Scientist: The starting design is a 73-residue minibinder against the UPF0122 protein AF333_09860 from Aneurinibacillus.

The target's sequence is MLEETTRLHLLYDFYGRLLKDRQRKYFEMYYRDDLSLGEIAEIEDISRQAVFEQVKRIARTLEEYERKLGLLARYEKRHTLLEELQRELSMEAPQDSRAMKLTHELLALEMEID

The binder starts as SVDYTGFPREELVEMLLEFYHANIAQAKKDIADFEKIAGDDKTPLASIRFAKSLIEKDKIIIAKLEELRGILN

Backbone model:
Amino acid sequence: MLEETTRLHLLYDFYGRLLKDRQRKYFEMYYRDDLSLGEIAEIEDISRQAVFEQVKRIARTLEEYERKLGLLARYEKRHTLLEELQRELSMEAPQDSRAMKLTHELLALEMEID
Amino acid sequence: SVDYTGFPREELVEMLLEFYHANIAQAKKDIADFEKIAGDDKTPLASIRFAKSLIEKDKIIIAKLEELRGILN
Repeated sequence: MLEETTRLHLLYDFYGRLLKDRQRKYFEMYYRDDLSLGEIAEIEDISRQAVFEQVKRIARTLEEYERKLGLLARYEKRHTLLEELQRELSMEAPQDSRAMKLTHELLALEMEID
Repeated sequence: SVDYTGFPREELVEMLLEFYHANIAQAKKDIADFEKIAGDDKTPLASIRFAKSLIEKDKIIIAKLEELRGILN
């Protein structure tokens, strides 16, 4: 099952810049660098349980931002529309048409979250 | 999840334009709200910069959608 972990990575892409520096560090170590709770605990000189609580708090913080701002939900809705637009054009337009080129550019821009 | 299968491409472009314009309007409201609570807390300032960057990206996307609309009409 990828839904919860995939969602959390997307939330971080949208809201990671709003986290405190320490929260970003824990997220990166656990979810991007794939360090274990024990490895992080050694690096940060705290208990494994304290690391787990920090990781859980970060996930809740990211979800709270999404509850207030809804950026991921809006992105998913727009992305679905762009994919359907691309599908409709590909059935009726030449592959190298300006319309197809614009659609590819639009999809690429939507996927840029920075 | 809404199924947009069968929608004419011109309608999909108009729906996209409406969504991006609405997102810009909402981002401007969010910025105004963040500015009201801004103080020594750096979190609202980062949120304002983030929302502004999203507005600029949406403007670029709108310009491309407008060009596409012209091609399809």

How does it sit?

Colleague: Two binder helices lie against a largely helical site. On the first, Leu12, Val13, Met15 and Leu16 cover a patch around the target's Leu81 and Leu85. On the second, Ile61, Leu65 and Leu68 cover the target's Leu102, Leu106 and Leu109, while Phe50 reaches its Phe14. All structures and binding outcomes here are computed predictions, not measurements.

Scientist: What happens with A27N and I61M together?

Colleague: That variant is a far better predicted binder. Met61 keeps isoleucine's contacts with the target's Leu106 and Leu109 and extends to Glu110. Asn27 grazes the target's Leu71 and Arg74, where alanine had no stable contact, and the binder's Asn23 gains a hydrogen bond to Arg74. Neither replacement can take the credit alone, and both enter the working design, the baseline for comparison.

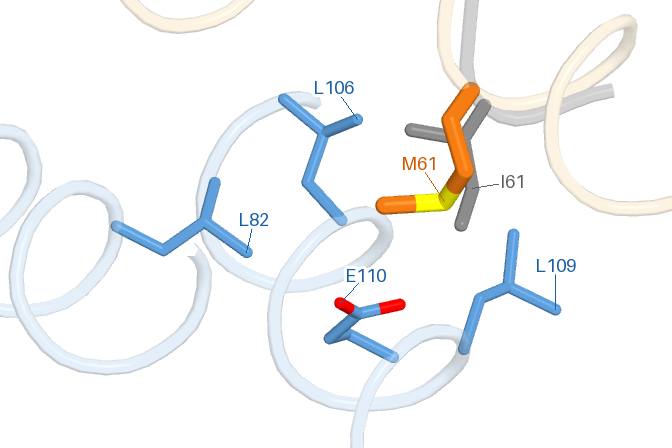
I61M beside the target's Leu106, Leu109 and Glu110, with the old side chain gray, the new one orange and target residues blue. Throughout, dashed lines are the polar contacts of just the one model drawn; the text goes by what most predictions agree on, which may be fewer bonds.

Scientist: And Q26E, on the first helix?

Colleague: Predicted binding is about the same, so Gln26 stays. Either side chain rests against the target's Arg74, and glutamate forms no salt bridge despite its complementary charge.

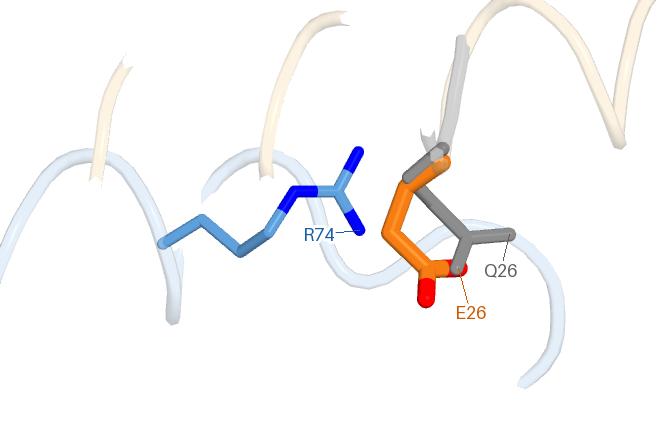
Q26E next to the target's Arg74.

Scientist: What about L12V?

Colleague: It makes a far poorer predicted binder. Leu12 lies against the target's Glu84 and Leu85, and the shorter, beta-branched valine may lack the reach or suit the helix less well. The variant cannot be placed reliably on the target, so that is only an inference. Leucine stays.

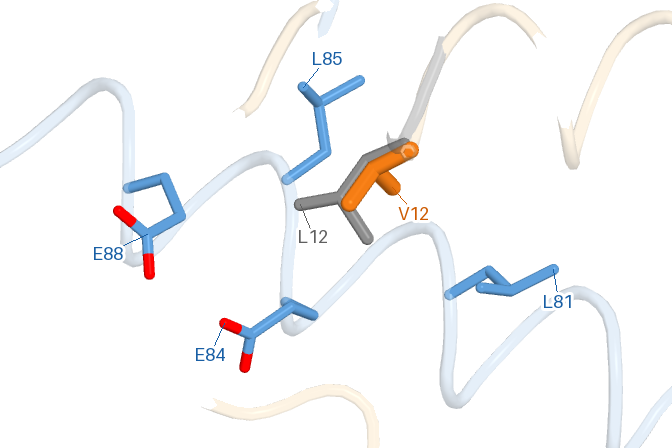
L12V with the target's Leu81, Glu84, Leu85 and Glu88.

Scientist: How do L65H and E67W fare on the second helix?

Colleague: The pair gives a much poorer predicted binder and is dropped. Leu65 normally touches the target's Leu106, while Glu67 forms a salt bridge with its Arg98 and meets Leu102. Burying a polar histidine or trading that charge for a bulky ring could each hurt, but there is no dependable placement to inspect.

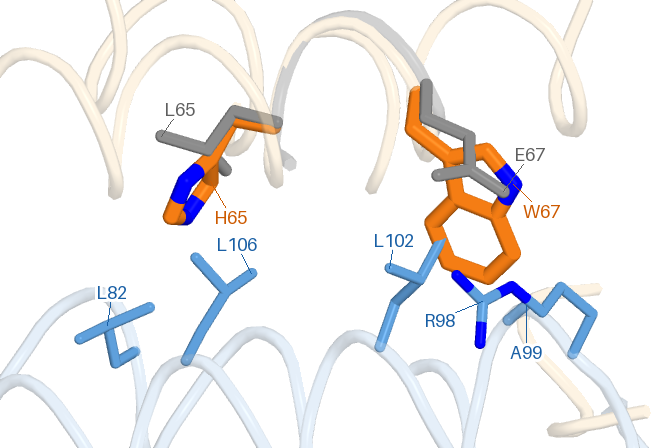
L65H and E67W laid onto the earlier design's pose, near the target's Arg98, Leu102 and Leu106.

Scientist: What does A51L do?

Colleague: This is a far better predicted binder, and Leu51 joins the working design. Alanine had no consistent partner, whereas leucine reaches from the second helix to the target's Leu71, plausibly burying more nonpolar surface. The binder's Asn27 also gains a hydrogen bond to the target's Arg74, though binder residues Leu68 and Leu72 lose touch with the target's Leu89.

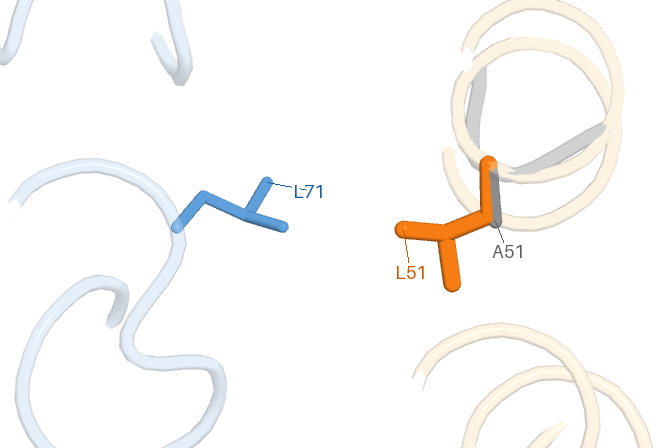
A51L beside the target's Leu71.

Scientist: And S47F, one helical turn away?

Colleague: The result is a better predicted binder, so Phe47 is carried forward. Serine only brushed the target's Leu18, but the ring contacts Tyr15, Leu18, Leu69 and Leu71, a hydrophobic cluster that probably suits a large nonpolar group. The binder's Phe50 and Leu54 give up Leu71, and Phe50 picks up the target's Ile113.

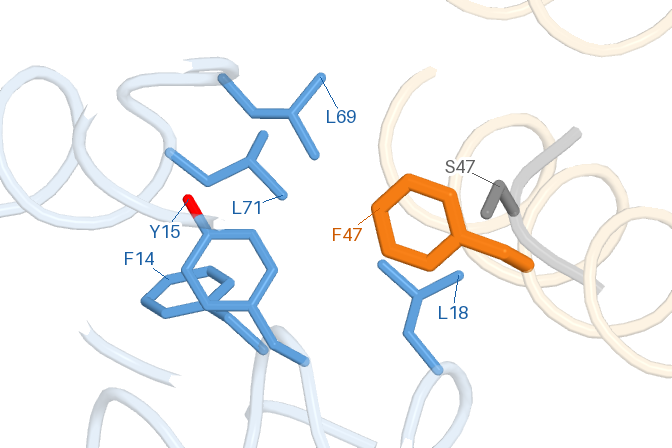
S47F among the target's Tyr15, Leu18, Leu69 and Leu71.

Scientist: What comes of E67D?

Colleague: It is a comparable predicted binder, and Glu67 remains. The shorter aspartate loses the salt bridge to the target's Arg98 and only skims Leu102, suggesting that the bridge is dispensable.

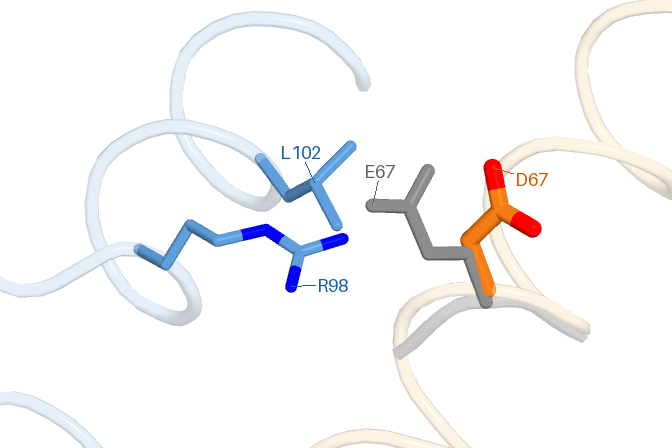
E67D near the target's Arg98 and Leu102.

Scientist: Back on the first helix, what about L16A?

Colleague: Predicted binding hardly moves, and Leu16 is retained. Leucine touches the target's Arg78, Leu81 and Leu82, while alanine keeps only Leu81. The binder's Leu12 and Leu68 gain contacts with the target's Leu81 and Leu85, respectively, which may compensate.

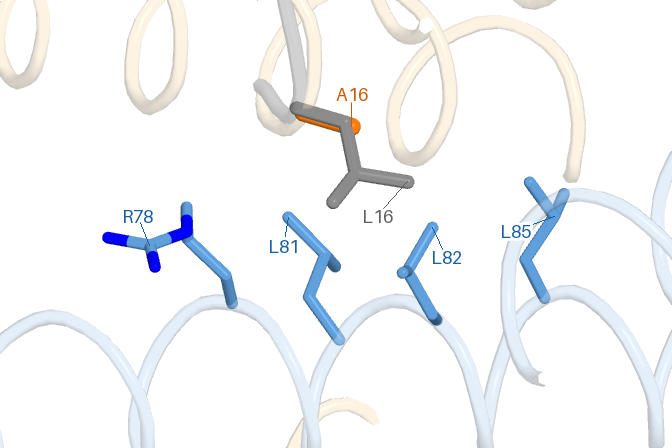
L16A with the target's Arg78, Leu81, Leu82 and Leu85.

Scientist: Suppose F7E comes with F50H?

Colleague: The variant is a similar predicted binder, so neither is kept. In the binder's loop, Phe7 grazed the target's Glu88, and Glu7 sits near the like-charged Glu92. His50 preserves phenylalanine's contacts with the target's Arg17 and Ile113, and trades packing against Phe14 for hydrogen bonds to that residue's backbone and to Arg17. The effects could be small or could cancel.

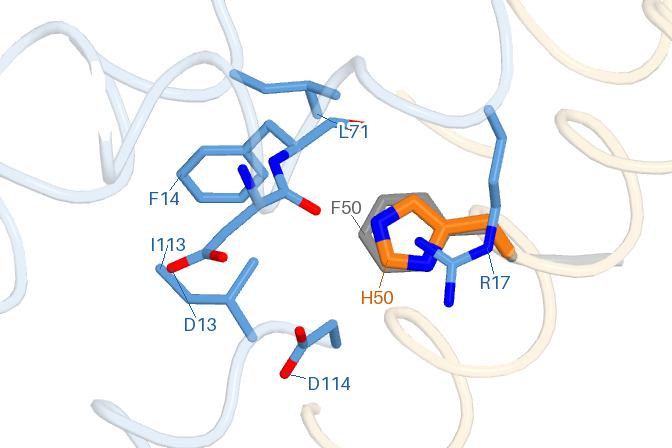
F50H near the target's Phe14, Arg17 and Ile113.

Scientist: And G6H with F50M?

Colleague: That gives a poorer predicted binder and is set aside. His6 loses glycine's faint contacts with the target's Glu84 and Glu88. Met50 keeps the target's Arg17 but leaves Phe14 and Ile113 for Tyr15, Leu18 and Leu71, while the binder's Phe47 loses Tyr15 and Leu71. Methionine may compete with Phe47, although losing a flexible loop glycine could also matter.

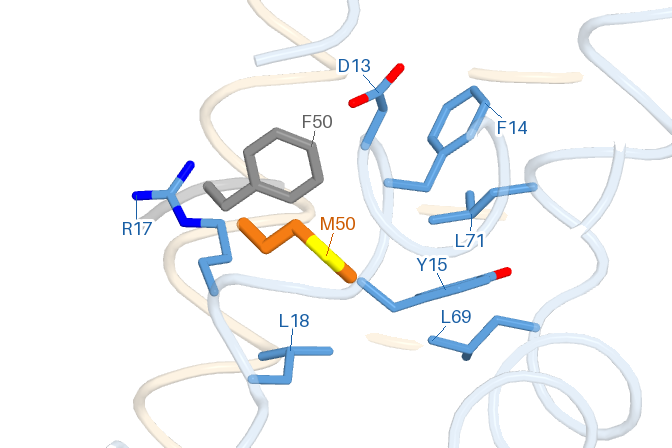
F50M with the target's Phe14, Tyr15, Arg17, Leu18 and Leu71.

Scientist: What about R9P with M61I?

Colleague: Modelled binding is essentially unchanged, and the working design stands. Pro9 keeps arginine's contact with the target's Leu89 and touches Glu92 without the salt bridge. Ile61 no longer reaches the target's Glu110. A new backbone hydrogen bond from the binder's Gly6 to the target's Glu88 may offset those losses.

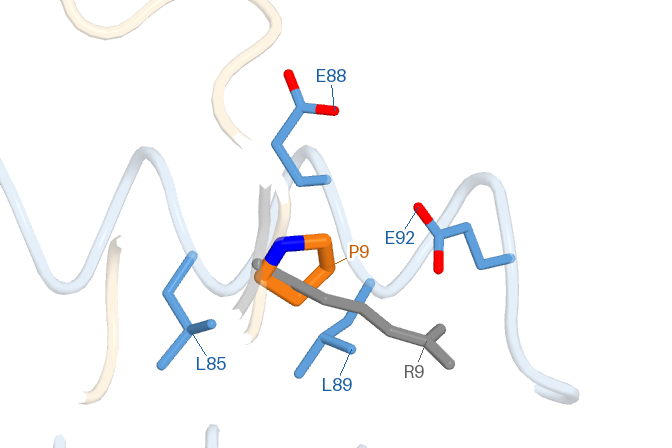
R9P beside the target's Glu88, Leu89 and Glu92.

Scientist: How does F19E turn out?

Colleague: It is neither a better nor a poorer predicted binder, so Phe19 stays. The ring lies along the target's Lys77, Arg78 and Leu81. Glutamate loses Leu81 but forms a salt bridge with Lys77, apparently a fair exchange.

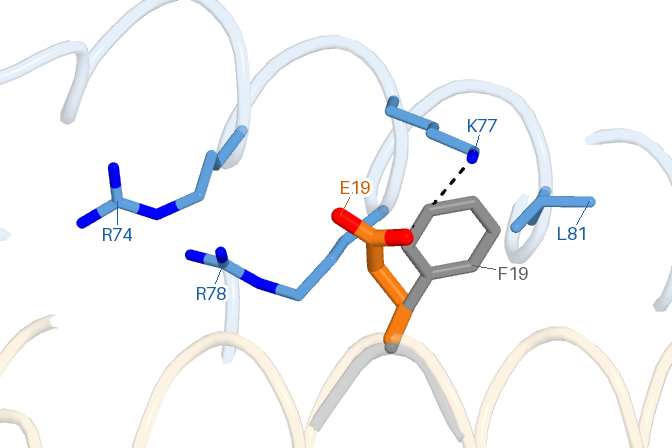
F19E near the target's Lys77, Arg78 and Leu81.

Scientist: And R9L together with N27M?

Colleague: They leave predicted binding about level, and neither is adopted. Leu9 exchanges the salt bridge for packing along the target's Glu88, Leu89 and Glu92. Met27 gives up the hydrogen bond to the target's Arg74 and meets Leu71. Nonpolar contact may stand in for polar pairing at both sites.

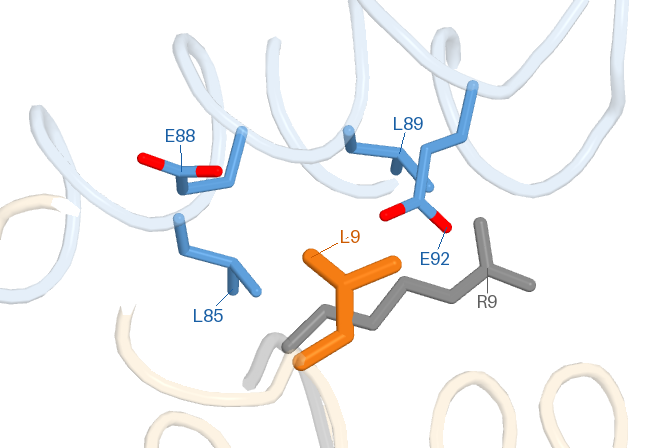
R9L with the target's Glu88, Leu89 and Glu92.

Scientist: What does K64R change on the second helix?

Colleague: Little in predicted binding, so Lys64 remains. Arginine conserves the positive charge, the salt bridge to the target's Glu105 and the contact with Leu106, though not the one with Leu102.

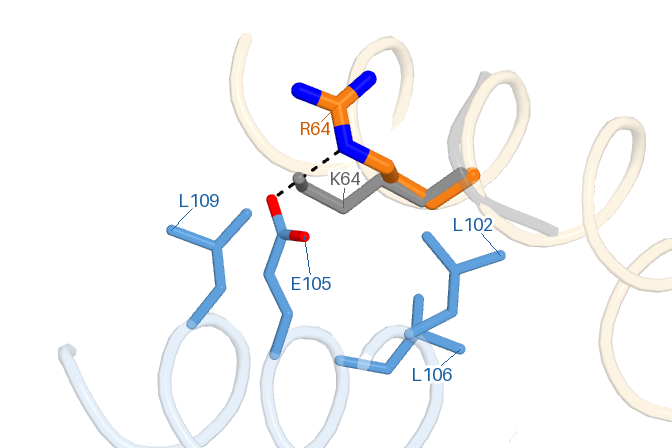
K64R beside the target's Leu102, Glu105 and Leu106.

Scientist: How about Y20F with N27L?

Colleague: This is a roughly equivalent predicted binder and is not carried forward. Phe20 still lies against the target's Arg78 and Glu110, but lacks the hydroxyl that bonded to Glu110. Leu27 loses asparagine's hydrogen bond and only brushes the target's Leu71 and Arg74. Neither bond seems essential here.

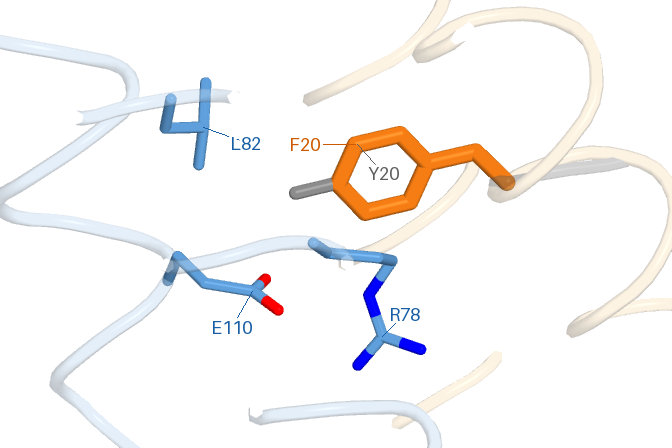
Y20F near the target's Arg78, Leu82 and Glu110.

Scientist: And F19Y with E67D?

Colleague: Predicted binding holds steady, and the working design is unaltered. Tyr19 covers the target's Lys77, Arg78 and Leu81 as phenylalanine does, as one might expect of a similar ring. Asp67 again falls short of the target's Arg98.

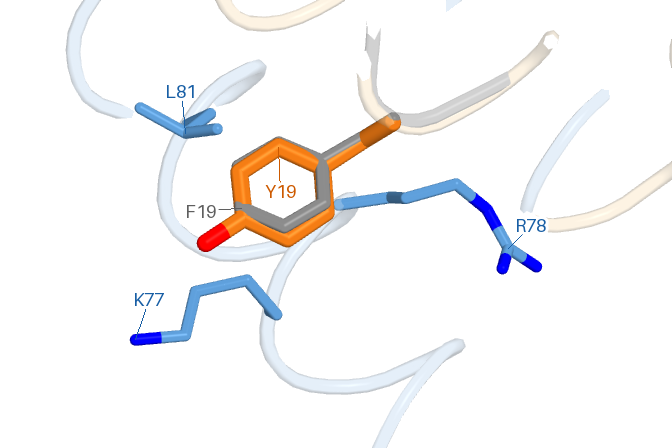
F19Y with the target's Lys77, Arg78 and Leu81.

Scientist: What happens with N23D and M61I?

Colleague: The pair yields much the same predicted binder, so neither is taken up. Asp23 turns asparagine's hydrogen bonds with the target's Arg74 and Arg78 into salt bridges. Ile61 loses the target's Glu110, and the binder's Ile60 loses the target's Leu109. Added charge pairing might balance reduced packing, or both may matter little.

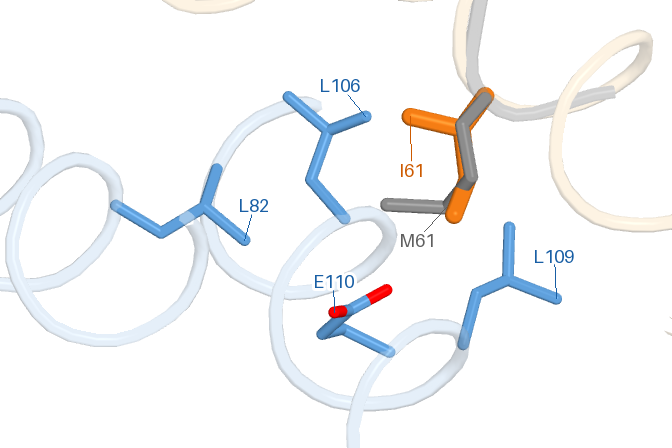
M61I beside the target's Leu106, Leu109 and Glu110.

Scientist: Which design comes out best overall?

Colleague: The one carrying A27N, S47F, A51L and I61M. It is a far better predicted binder than the start, with a confidently modelled interface.

Its sequence is SVDYTGFPREELVEMLLEFYHANIAQNKKDIADFEKIAGDDKTPLAFIRFLKSLIEKDKIMIAKLEELRGILN

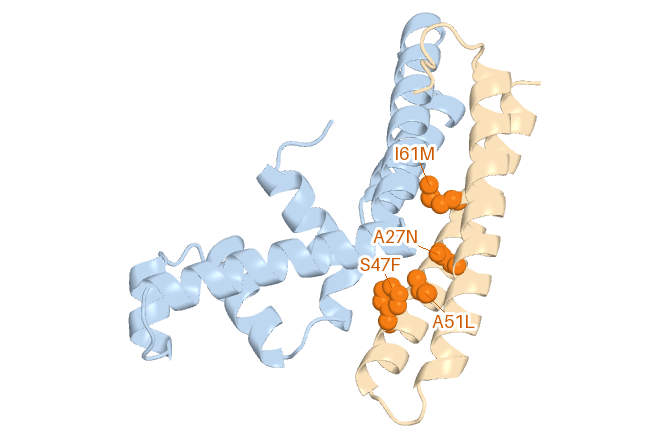
The whole final complex, with the target pale blue, the binder pale orange and side chains that differ from the start as orange spheres.

Scientist: So what does this target want from a binder?

Colleague: The predictions favor large hydrophobic side chains around the target's Leu18, Leu69 and Leu71, supplied by the binder's Phe47 and Leu51, with a ring probably preferable at neighboring position 50. They also favor the binder's Leu12 against the target's Leu85, and apparently nonpolar residues at binder positions 61 and 65 over the target's Leu106. The binder's Asn27 and Met61 help when introduced together, though each can be exchanged in later paired variants without evident cost.

Binder positions 9, 16, 19, 20, 23, 26 and 64 tolerate the alternatives tried, and extra salt bridges bring no clear predicted gain. The changes to avoid are shortening Leu12 to valine and the pairs L65H with E67W and G6H with F50M, where the blame cannot be assigned to either member alone.